The target is 3-dehydroquinate dehydratase from Bacteroidota.

Target sequence: MNVFIINGVNLGQLGTREVDIYGHLSFDEYLRDLVNQYPDVNIDYLQEDDEGELAQAIAEARDYAGIILNPGAFTHTSVAVADAIRTTPCPVVEVHLSNIFGREPYRLRNMVSSYCIGSICGLGLDGYRLALEHILKKCSTR

Starting binder sequence: MSELAFALFKRARELGAKLLVIHYPDGEQVVYFFNENFDVRLDITDMTPEEVLEKADEILEILKERR

In silico complex, binder last:
């Protein structure tokens, strides 16, 4: 079973803050640990800062049980990413590390979430594992 | 670049390897190939897609002979 994890703009620095040092790994180390926790799942990962390349990767994804997408700031600004989610045959779970609902009201407009099967926000890096567990549960009902 | 990423994912699956393609904000681009038996890092920042695929095939061929 294949799962695709995609991080958008400015997410390469995840896990570099001091809080992450005190019990959290850099994102790269978190991801390696996640992959090792699920040896029977093929997890592909892409970090892409370019809006067009990100949208293309989502739109062209095939044969995944699900996509776990952290679109970064594109959540609020990118029609291209939203259209890619509409185009891909793969179900998309949106993830944000921080609580995006506690920000300015216009930032509550989310161009992406309505096309995703769900969103996980404000739970830090664990959001990726929770999204993965949801995808695995959805597939295991058969 | 997404075409390159999917081509690399396909190659890694043939060996039972996990693959990570990362574009860092500072411009560095890296491909990791790993499983329980190996962990390889390839810096692709200044490589063409053709050079990346050629190098990846060389690495994967070496790893295949070790299986």
């Amino acid at each position: 079973m294949n799962v695709f994890i995609i991080n958008g703009v400015n997410l390469g620095q995840l896990g570099t803050r001091e809080v992450d040092i005190y019990g959290h790994l850099s994102f790269d180390e978190y991801l390696r640990d996640l992959v090792n926790q699920y040896p029977d799942v093929n997890i592909d990962y892409l970090q892409e800062d370019d809006e067009g390349e990100l949208a293309q990767a989502i739109a062209e994804a095939r044969d995944y049980a699900g996509i776990i997408l952290n679109p970064g700031a594109f959540t609020h600004t990118s029609v291209a990413v939203a259209d890619a989610i509409r185009t891909t045959p793969c179900p998309v779970v949106e993830v944000h590390l921080s609580n995006i609902f506690g920000r300015e009201p216009y930032r509550l407009r989310n161009m992406v979430s309505s096309y995703c099967i769900g969103s996980i926000c404000g739970l830090g890096l664990d959001g990726y594992r929770l999204a993965l567990e949801h995808i695995l549960k959805k597939c295991s009902t058969r | 670049m997404s075409e390159l990423a999917f081509a690399l994912f396909k190659r890694a699956r043939e060996l039972g390897a996990k693959l990570l393609v990362i574009h860092y904000p500072d411009g560095e681009q890296v491909v990791y190939f790993f499983n329980e038996n190996f962990d390889v890092r390839l810096d692709i920042t200044d490589m063409t897609p053709e050079e990346v695929l050629e190098k990846a095939d060389e690495i994967l061929e070496i790893l295949k002979e070790r299986r």

All structures here were modeled, and every effect on binding is an estimate that has not been tested by experiment.

## Design 1: Phe9 to Met

Changing Phe9 to Met in the binder's first helix came out behind the starting sequence in the prediction. Neither version could be placed reliably on the target, so no contacts explained the difference. The starting sequence remained the working design.

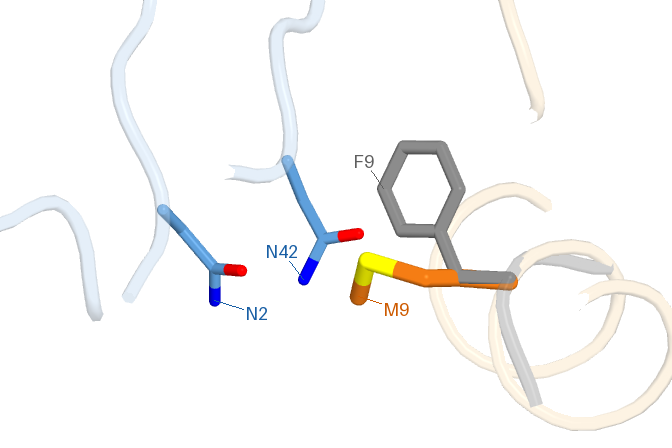
Phe9 to Met near target Asn2 and Asn42, with the old binder laid onto the new pose; the old side chain is gray, the new one orange and target residues blue. Each close-up shows one of several predicted models, with close polar atoms joined by dashes; the text goes by what most predictions agree on, which may be fewer bonds.

## Design 2: Glu36 to Pro

Glu36 to Pro, in a binder loop, was predicted to be beneficial and was carried forward. The binder now had a credible placement, in which Pro36 only grazed target Asn36. So faint a contact hardly explained the gain. Proline restricts the backbone and may have steadied the loop, although removing a negative charge could also have helped.

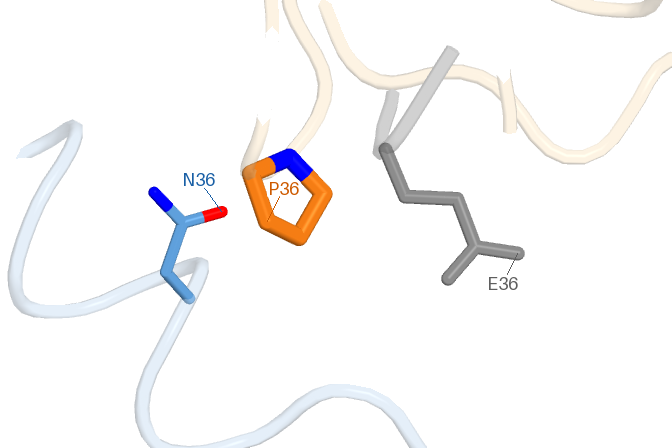
Glu36 to Pro in the binder, with Asn36 of the target.

## Design 3: Leu19 to Ala

On the binder's first strand, Leu19 to Ala was predicted to be neutral. Leucine had only brushed target Tyr45, and alanine was similarly marginal against target Ile43, Asp44 and Tyr45. Binder Tyr24 picked up target Asn10, and binder Asp39 met target Arg32. The large side chain apparently contributed little in this pose, and the working design kept it.

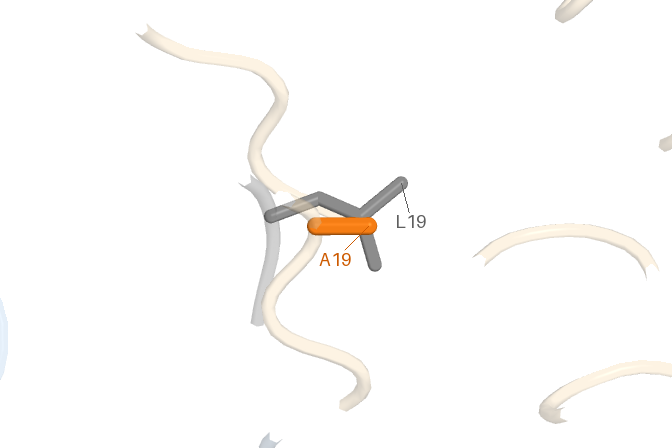
Leu19 to Ala, with no target residue close enough to be drawn.

## Design 4: Ser2 to Ile and Tyr24 to Ile

Together, Ser2 to Ile in the first helix and Tyr24 to Ile in the loop after the first strand came out ahead in the prediction. Ser2 had touched target Ala57 and hydrogen-bonded to target Glu60. Isoleucine gave up that bond and lay along target Glu53, Gln56 and Ala57. Ile24 rested against target Asp49, which the tyrosine had scarcely reached.

Binder His23 also formed a backbone hydrogen bond with target Asp49, and binder Pro25 met target Asp50. Binder Phe6 and Ile22 lost their contacts with target Ala57 and Tyr45, respectively. Neither mutation could be credited alone, and both joined the working design.

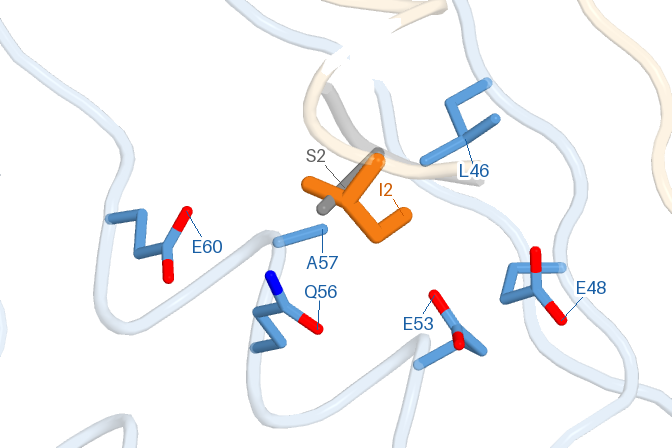
Ser2 to Ile, with target Leu46, Glu48, Glu53, Gln56, Ala57 and Glu60.

## Design 5: Phe9 to Glu

Phe9 to Glu was predicted to be strongly deleterious and was dropped. In the working design, this ring sat against target Phe4, Asp44 and Tyr45, whereas the glutamate version had no dependable docking position. Replacing an aromatic group with a carboxylate probably removed nonpolar contact while bringing like charges together at target Asp44.

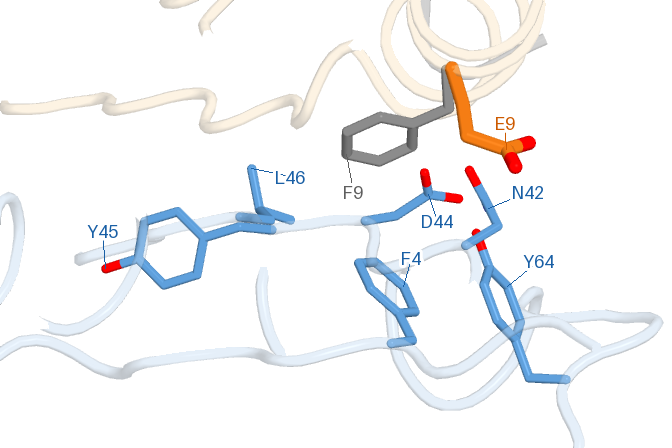
Phe9 to Glu laid onto the earlier design's pose, with target Phe4, Asn42, Asp44, Tyr45, Leu46 and Tyr64.

## Design 6: Phe9 to Ala and Leu20 to Ile

The pairing of Phe9 to Ala with Leu20 to Ile, on the first strand, fell far behind in the prediction. Phe9 had covered the patch around target Phe4, and Leu20 had leaned on target Leu31 and Tyr45. With both changed, the placement became uncertain. Losing the ring was a plausible cause, but isoleucine's different branching may have contributed. Neither mutation was kept.

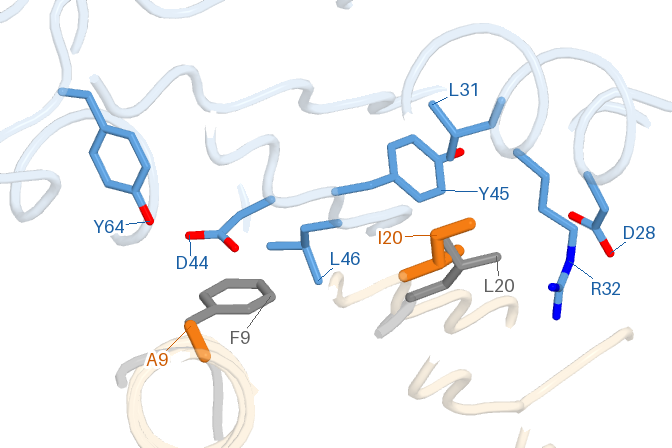
Leu20 to Ile and Phe9 to Ala, with target Asp28, Leu31, Arg32, Asp44, Tyr45, Leu46 and Tyr64.

## Design 7: Ala17 to Leu and Val21 to Ala

Ala17 to Leu, in the loop before the first strand, and Val21 to Ala, within that strand, came out far ahead in the prediction. Both were carried forward.

The binder shifted on the target. Val21 had made backbone hydrogen bonds with target Tyr45 and Gln47 and touched target Leu46, while Ala21 simply sat against target Tyr45. Leu17 skimmed target Asn42, where alanine had made no consistent contact. Binder Phe6 regained target Ala57, binder Arg13 moved from target Asn42 to Asn2, and binder Lys18 hydrogen-bonded to the backbone of target Pro39. Binder Leu20 no longer leaned on target Leu31 and Tyr45. The benefit probably came from this new seating as a whole, and could not be assigned to either mutation.

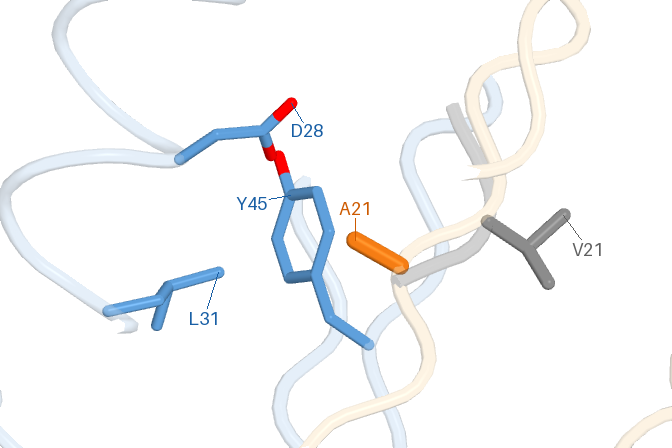
Val21 to Ala with the old binder laid onto the new pose, showing target Asp28, Leu31 and Tyr45.

## Design 8: Phe9 to Leu and Arg13 to Asn

A large deleterious effect was predicted for Phe9 to Leu combined with Arg13 to Asn, both in the first helix. Phe9 had still been lying against target Phe4, Asp44 and Tyr45, and Arg13 against target Asn2, but the new sequence found no convincing pose. Leucine lacks the flat ring and asparagine lacks arginine's reach and charge, so either could have been responsible. The working design was unchanged.

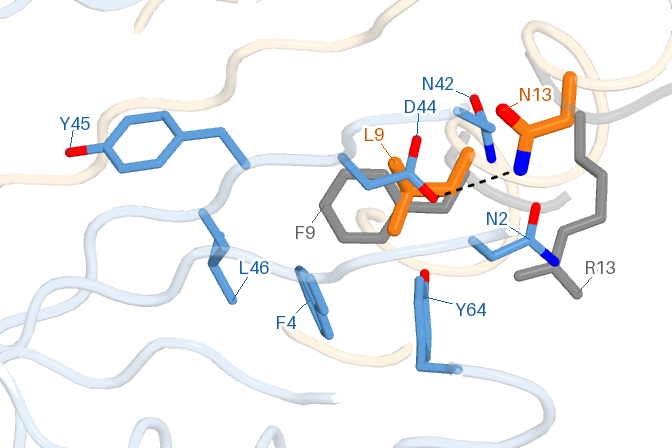
Phe9 to Leu and Arg13 to Asn, with target Asn2, Phe4, Asn42, Asp44, Tyr45, Leu46 and Tyr64.

## Design 9: Asn35 to Asp

Asn35 to Asp, on the binder's second strand, was predicted to be beneficial and entered the working design. Neither residue made a lasting contact with the target, and the only change noted was that binder Ile24 lost touch with target Glu48. The contacts did not account for the gain.

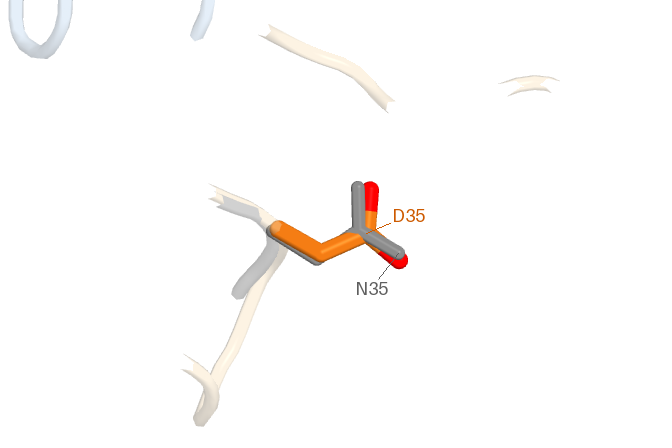
Asn35 to Asp, with no target residue near enough to be shown.

## Design 10: Ala12 to Phe and Leu20 to Val

Ala12 to Phe in the first helix, made with Leu20 to Val, came out behind in the prediction and was not retained. Alanine had lightly touched target Asp44, but the bulkier phenylalanine found no regular partner on the target. Val20 kept leucine's backbone hydrogen bonds with target Ile43 and Tyr45, and binder Arg13 gained a hydrogen bond to target Tyr64. These contacts left the setback unexplained, though altered packing within the binder was one possibility.

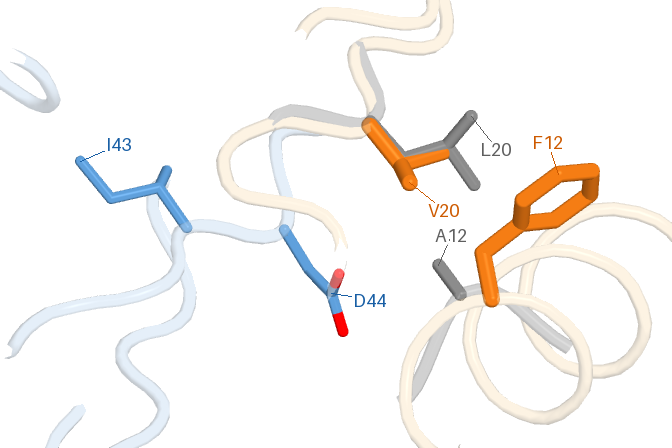
Leu20 to Val and Ala12 to Phe, with target Ile43 and Asp44.

## Design 11: Phe34 to Ile

The prediction was neutral for Phe34 to Ile on the second strand. Phenylalanine had spanned Arg32, Val35 and Asn36 on a target helix, whereas isoleucine reached only Arg32. Binder Lys18 lost target Val35, and binder Arg41 lost its salt bridge to target Asp28. Binder Leu19 gained contact with target Arg32, perhaps compensating. The ring seemed dispensable here, but with no predicted advantage the mutation was not adopted.

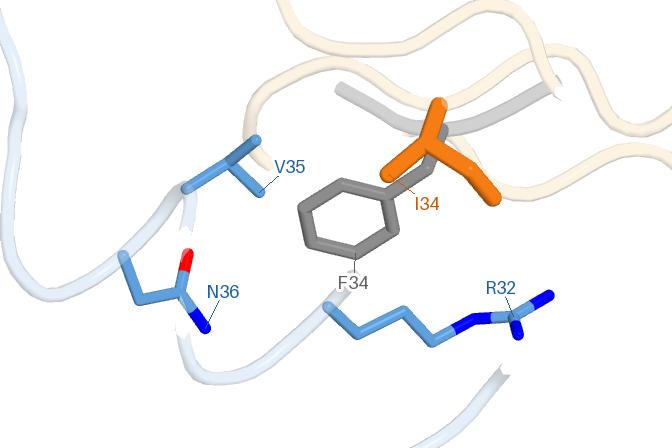
Phe34 to Ile, with target Arg32, Val35 and Asn36.

## Design 12: Ala5 to Val and Phe34 to Ile

Ala5 to Val in the first helix, together with Phe34 to Ile, came out about level in the prediction. Valine made fuller contact with target Leu46 than alanine had, while Ile34 again reached only target Arg32. Binder Lys18 traded target Val35 for Pro39, and binder Ile24 regained target Glu48. Binder Tyr32 and Arg41 both let go of target Asp28. The exchange brought no evident benefit, so the working design stood.

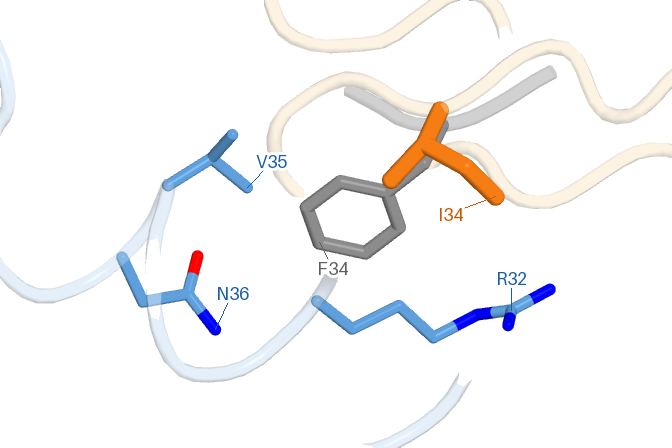
Phe34 to Ile beside target Arg32, Val35 and Asn36.

## Design 13: Ile2 to Ser and Phe34 to Tyr

Returning Ile2 to Ser while changing Phe34 to Tyr was predicted to be neutral. Isoleucine had lain across target Glu53, Gln56 and Ala57; serine stayed against Gln56 and hydrogen-bonded to both the side chain and backbone of Glu53. Tyr34 preserved the ring's contacts and added a hydrogen bond to target Asn36, and binder Ile24 again met target Glu48. Polar bonds may have substituted for the lost nonpolar contact. Neither mutation was carried forward.

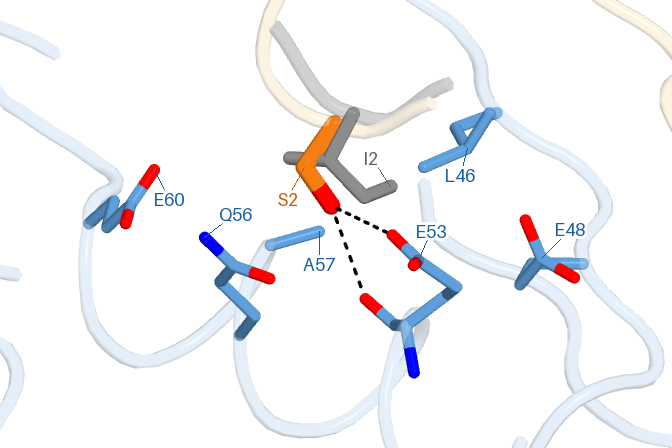
Ile2 to Ser, with target Leu46, Glu48, Glu53, Gln56, Ala57 and Glu60.

## Design 14: Leu19 to Ala and Phe34 to Ile

Combining Leu19 to Ala with Phe34 to Ile was predicted to be highly deleterious, and the pair was discarded. Leu19 had been nestled among target Leu31, Val35 and Ile43, and alanine no longer reached Leu31. Ile34 moved toward target Leu31 and Val35, away from Arg32 and Asn36. Binder His23 gained target Gln47, but binder Lys18 lost its contact with target Val35 and its hydrogen bonds to target Asn42 and the Val41 backbone.

Since Phe34 to Ile alone had been neutral, suspicion fell on Leu19 to Ala, by itself or in combination. That mutation had been tolerated in Design 3, but before the pose shifted, when the leucine had little to hold.

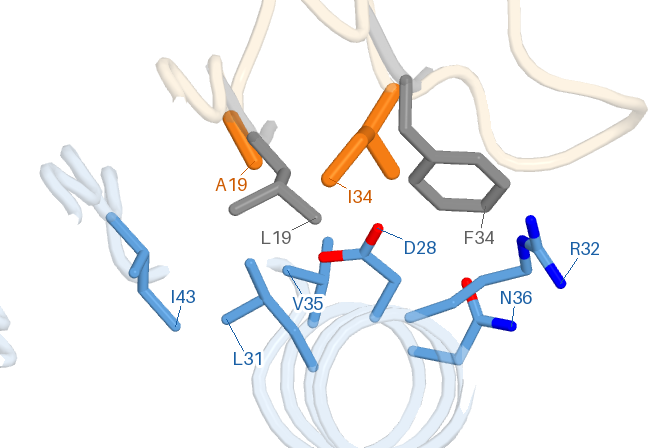
Leu19 to Ala and Phe34 to Ile, with target Asp28, Leu31, Arg32, Val35, Asn36 and Ile43.

## Design 15: Leu19 to Ala and Tyr32 to Asn

Leu19 to Ala with Tyr32 to Asn, on the second strand, came out far behind the working design in the prediction and was set aside. Ala19 retained only target Val35. Tyr32 had rested on target Asp28, whereas asparagine just grazed target Arg32. Binder Phe34 picked up target Leu31, but binder Lys18 lost the same contacts as in Design 14. That repetition suggested Leu19 helped seat the neighboring loop, though a cost from losing Tyr32 could not be excluded.

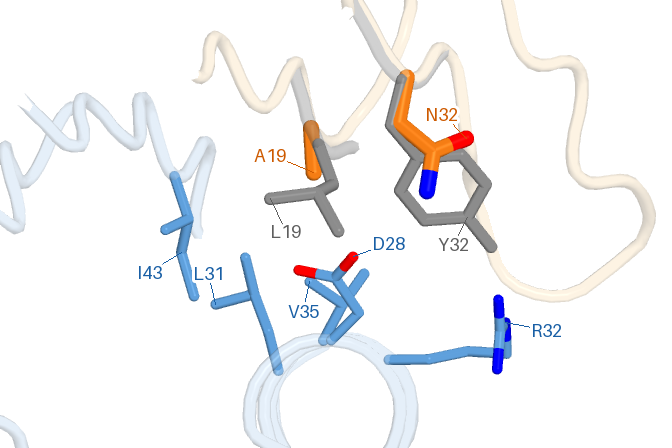
Leu19 to Ala and Tyr32 to Asn, with target Asp28, Leu31, Arg32, Val35 and Ile43.

## Design 16: Ala5 to Val

On its own, Ala5 to Val was predicted to be neutral and was not kept. Valine again turned a glancing contact with target Leu46 into a closer one, and binder Ile24 regained target Glu48. There appeared to be room for a larger side chain, but little reward for filling it.

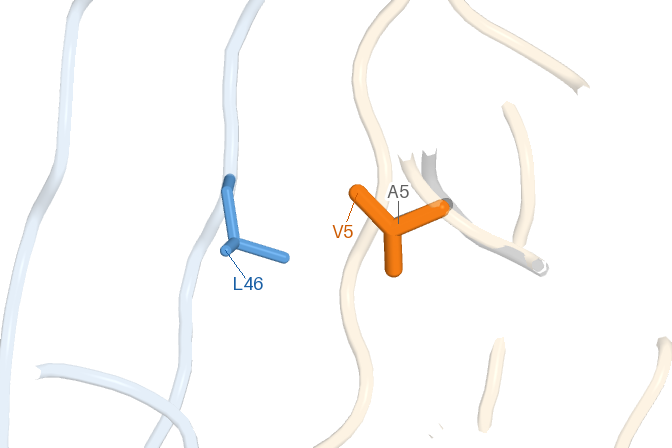
Ala5 to Val, with target Leu46.

## The final design and what the predictions favor

Design 9 was the best overall and came out far ahead of the start in the prediction, with a confidently modeled interface. It carried Ser2 to Ile, Ala17 to Leu, Val21 to Ala, Tyr24 to Ile, Asn35 to Asp and Glu36 to Pro.

Final binder sequence: MIELAFALFKRARELGLKLLAIHIPDGEQVVYFFDPNFDVRLDITDMTPEEVLEKADEILEILKERR

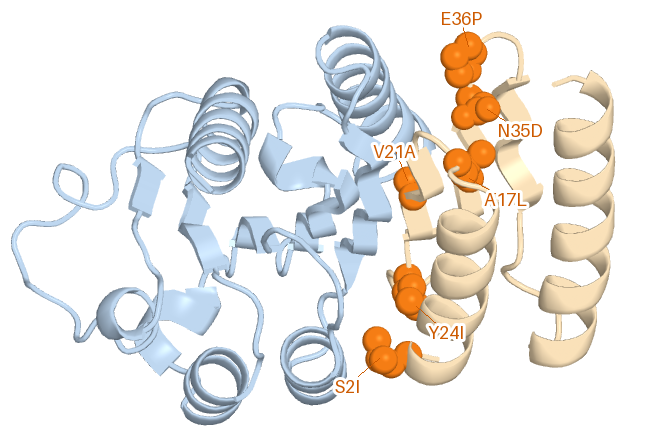
The final complex, with the target pale blue, the binder pale orange and side chains that differ from the start as orange spheres.

The predictions favored a binder strand paired along target Ile43, Tyr45 and Gln47, through the backbones of binder Lys18, Leu20, Ile22 and Ile24. Ile22 held the bonds once made by Val21, suggesting that the strand had slipped by one residue. In this register, a small side chain at binder position 21 fitted against target Tyr45, and a leucine-sized hydrophobe at position 19 filled the patch formed by target Leu31, Val35 and Ile43.

On the binder's helix, the predictions favored the aromatic Phe9 against target Phe4, Asp44 and Tyr45, with Phe6 also covering target Phe4. Complementary charges lined the interface: binder Arg13 with target Asp44, binder Arg41 with target Asp28, and binder Asp39 with target Arg32. None was tested alone, and the Arg41 bridge could be lost without a predicted penalty. Binder positions 2, 5 and 34 were more forgiving, while Pro36 and Asp35 were favored despite little or no target contact.

The changes to avoid, according to the predictions, were replacing Phe9, particularly with an acidic residue, and shrinking Leu19 once it sat in its hydrophobic patch.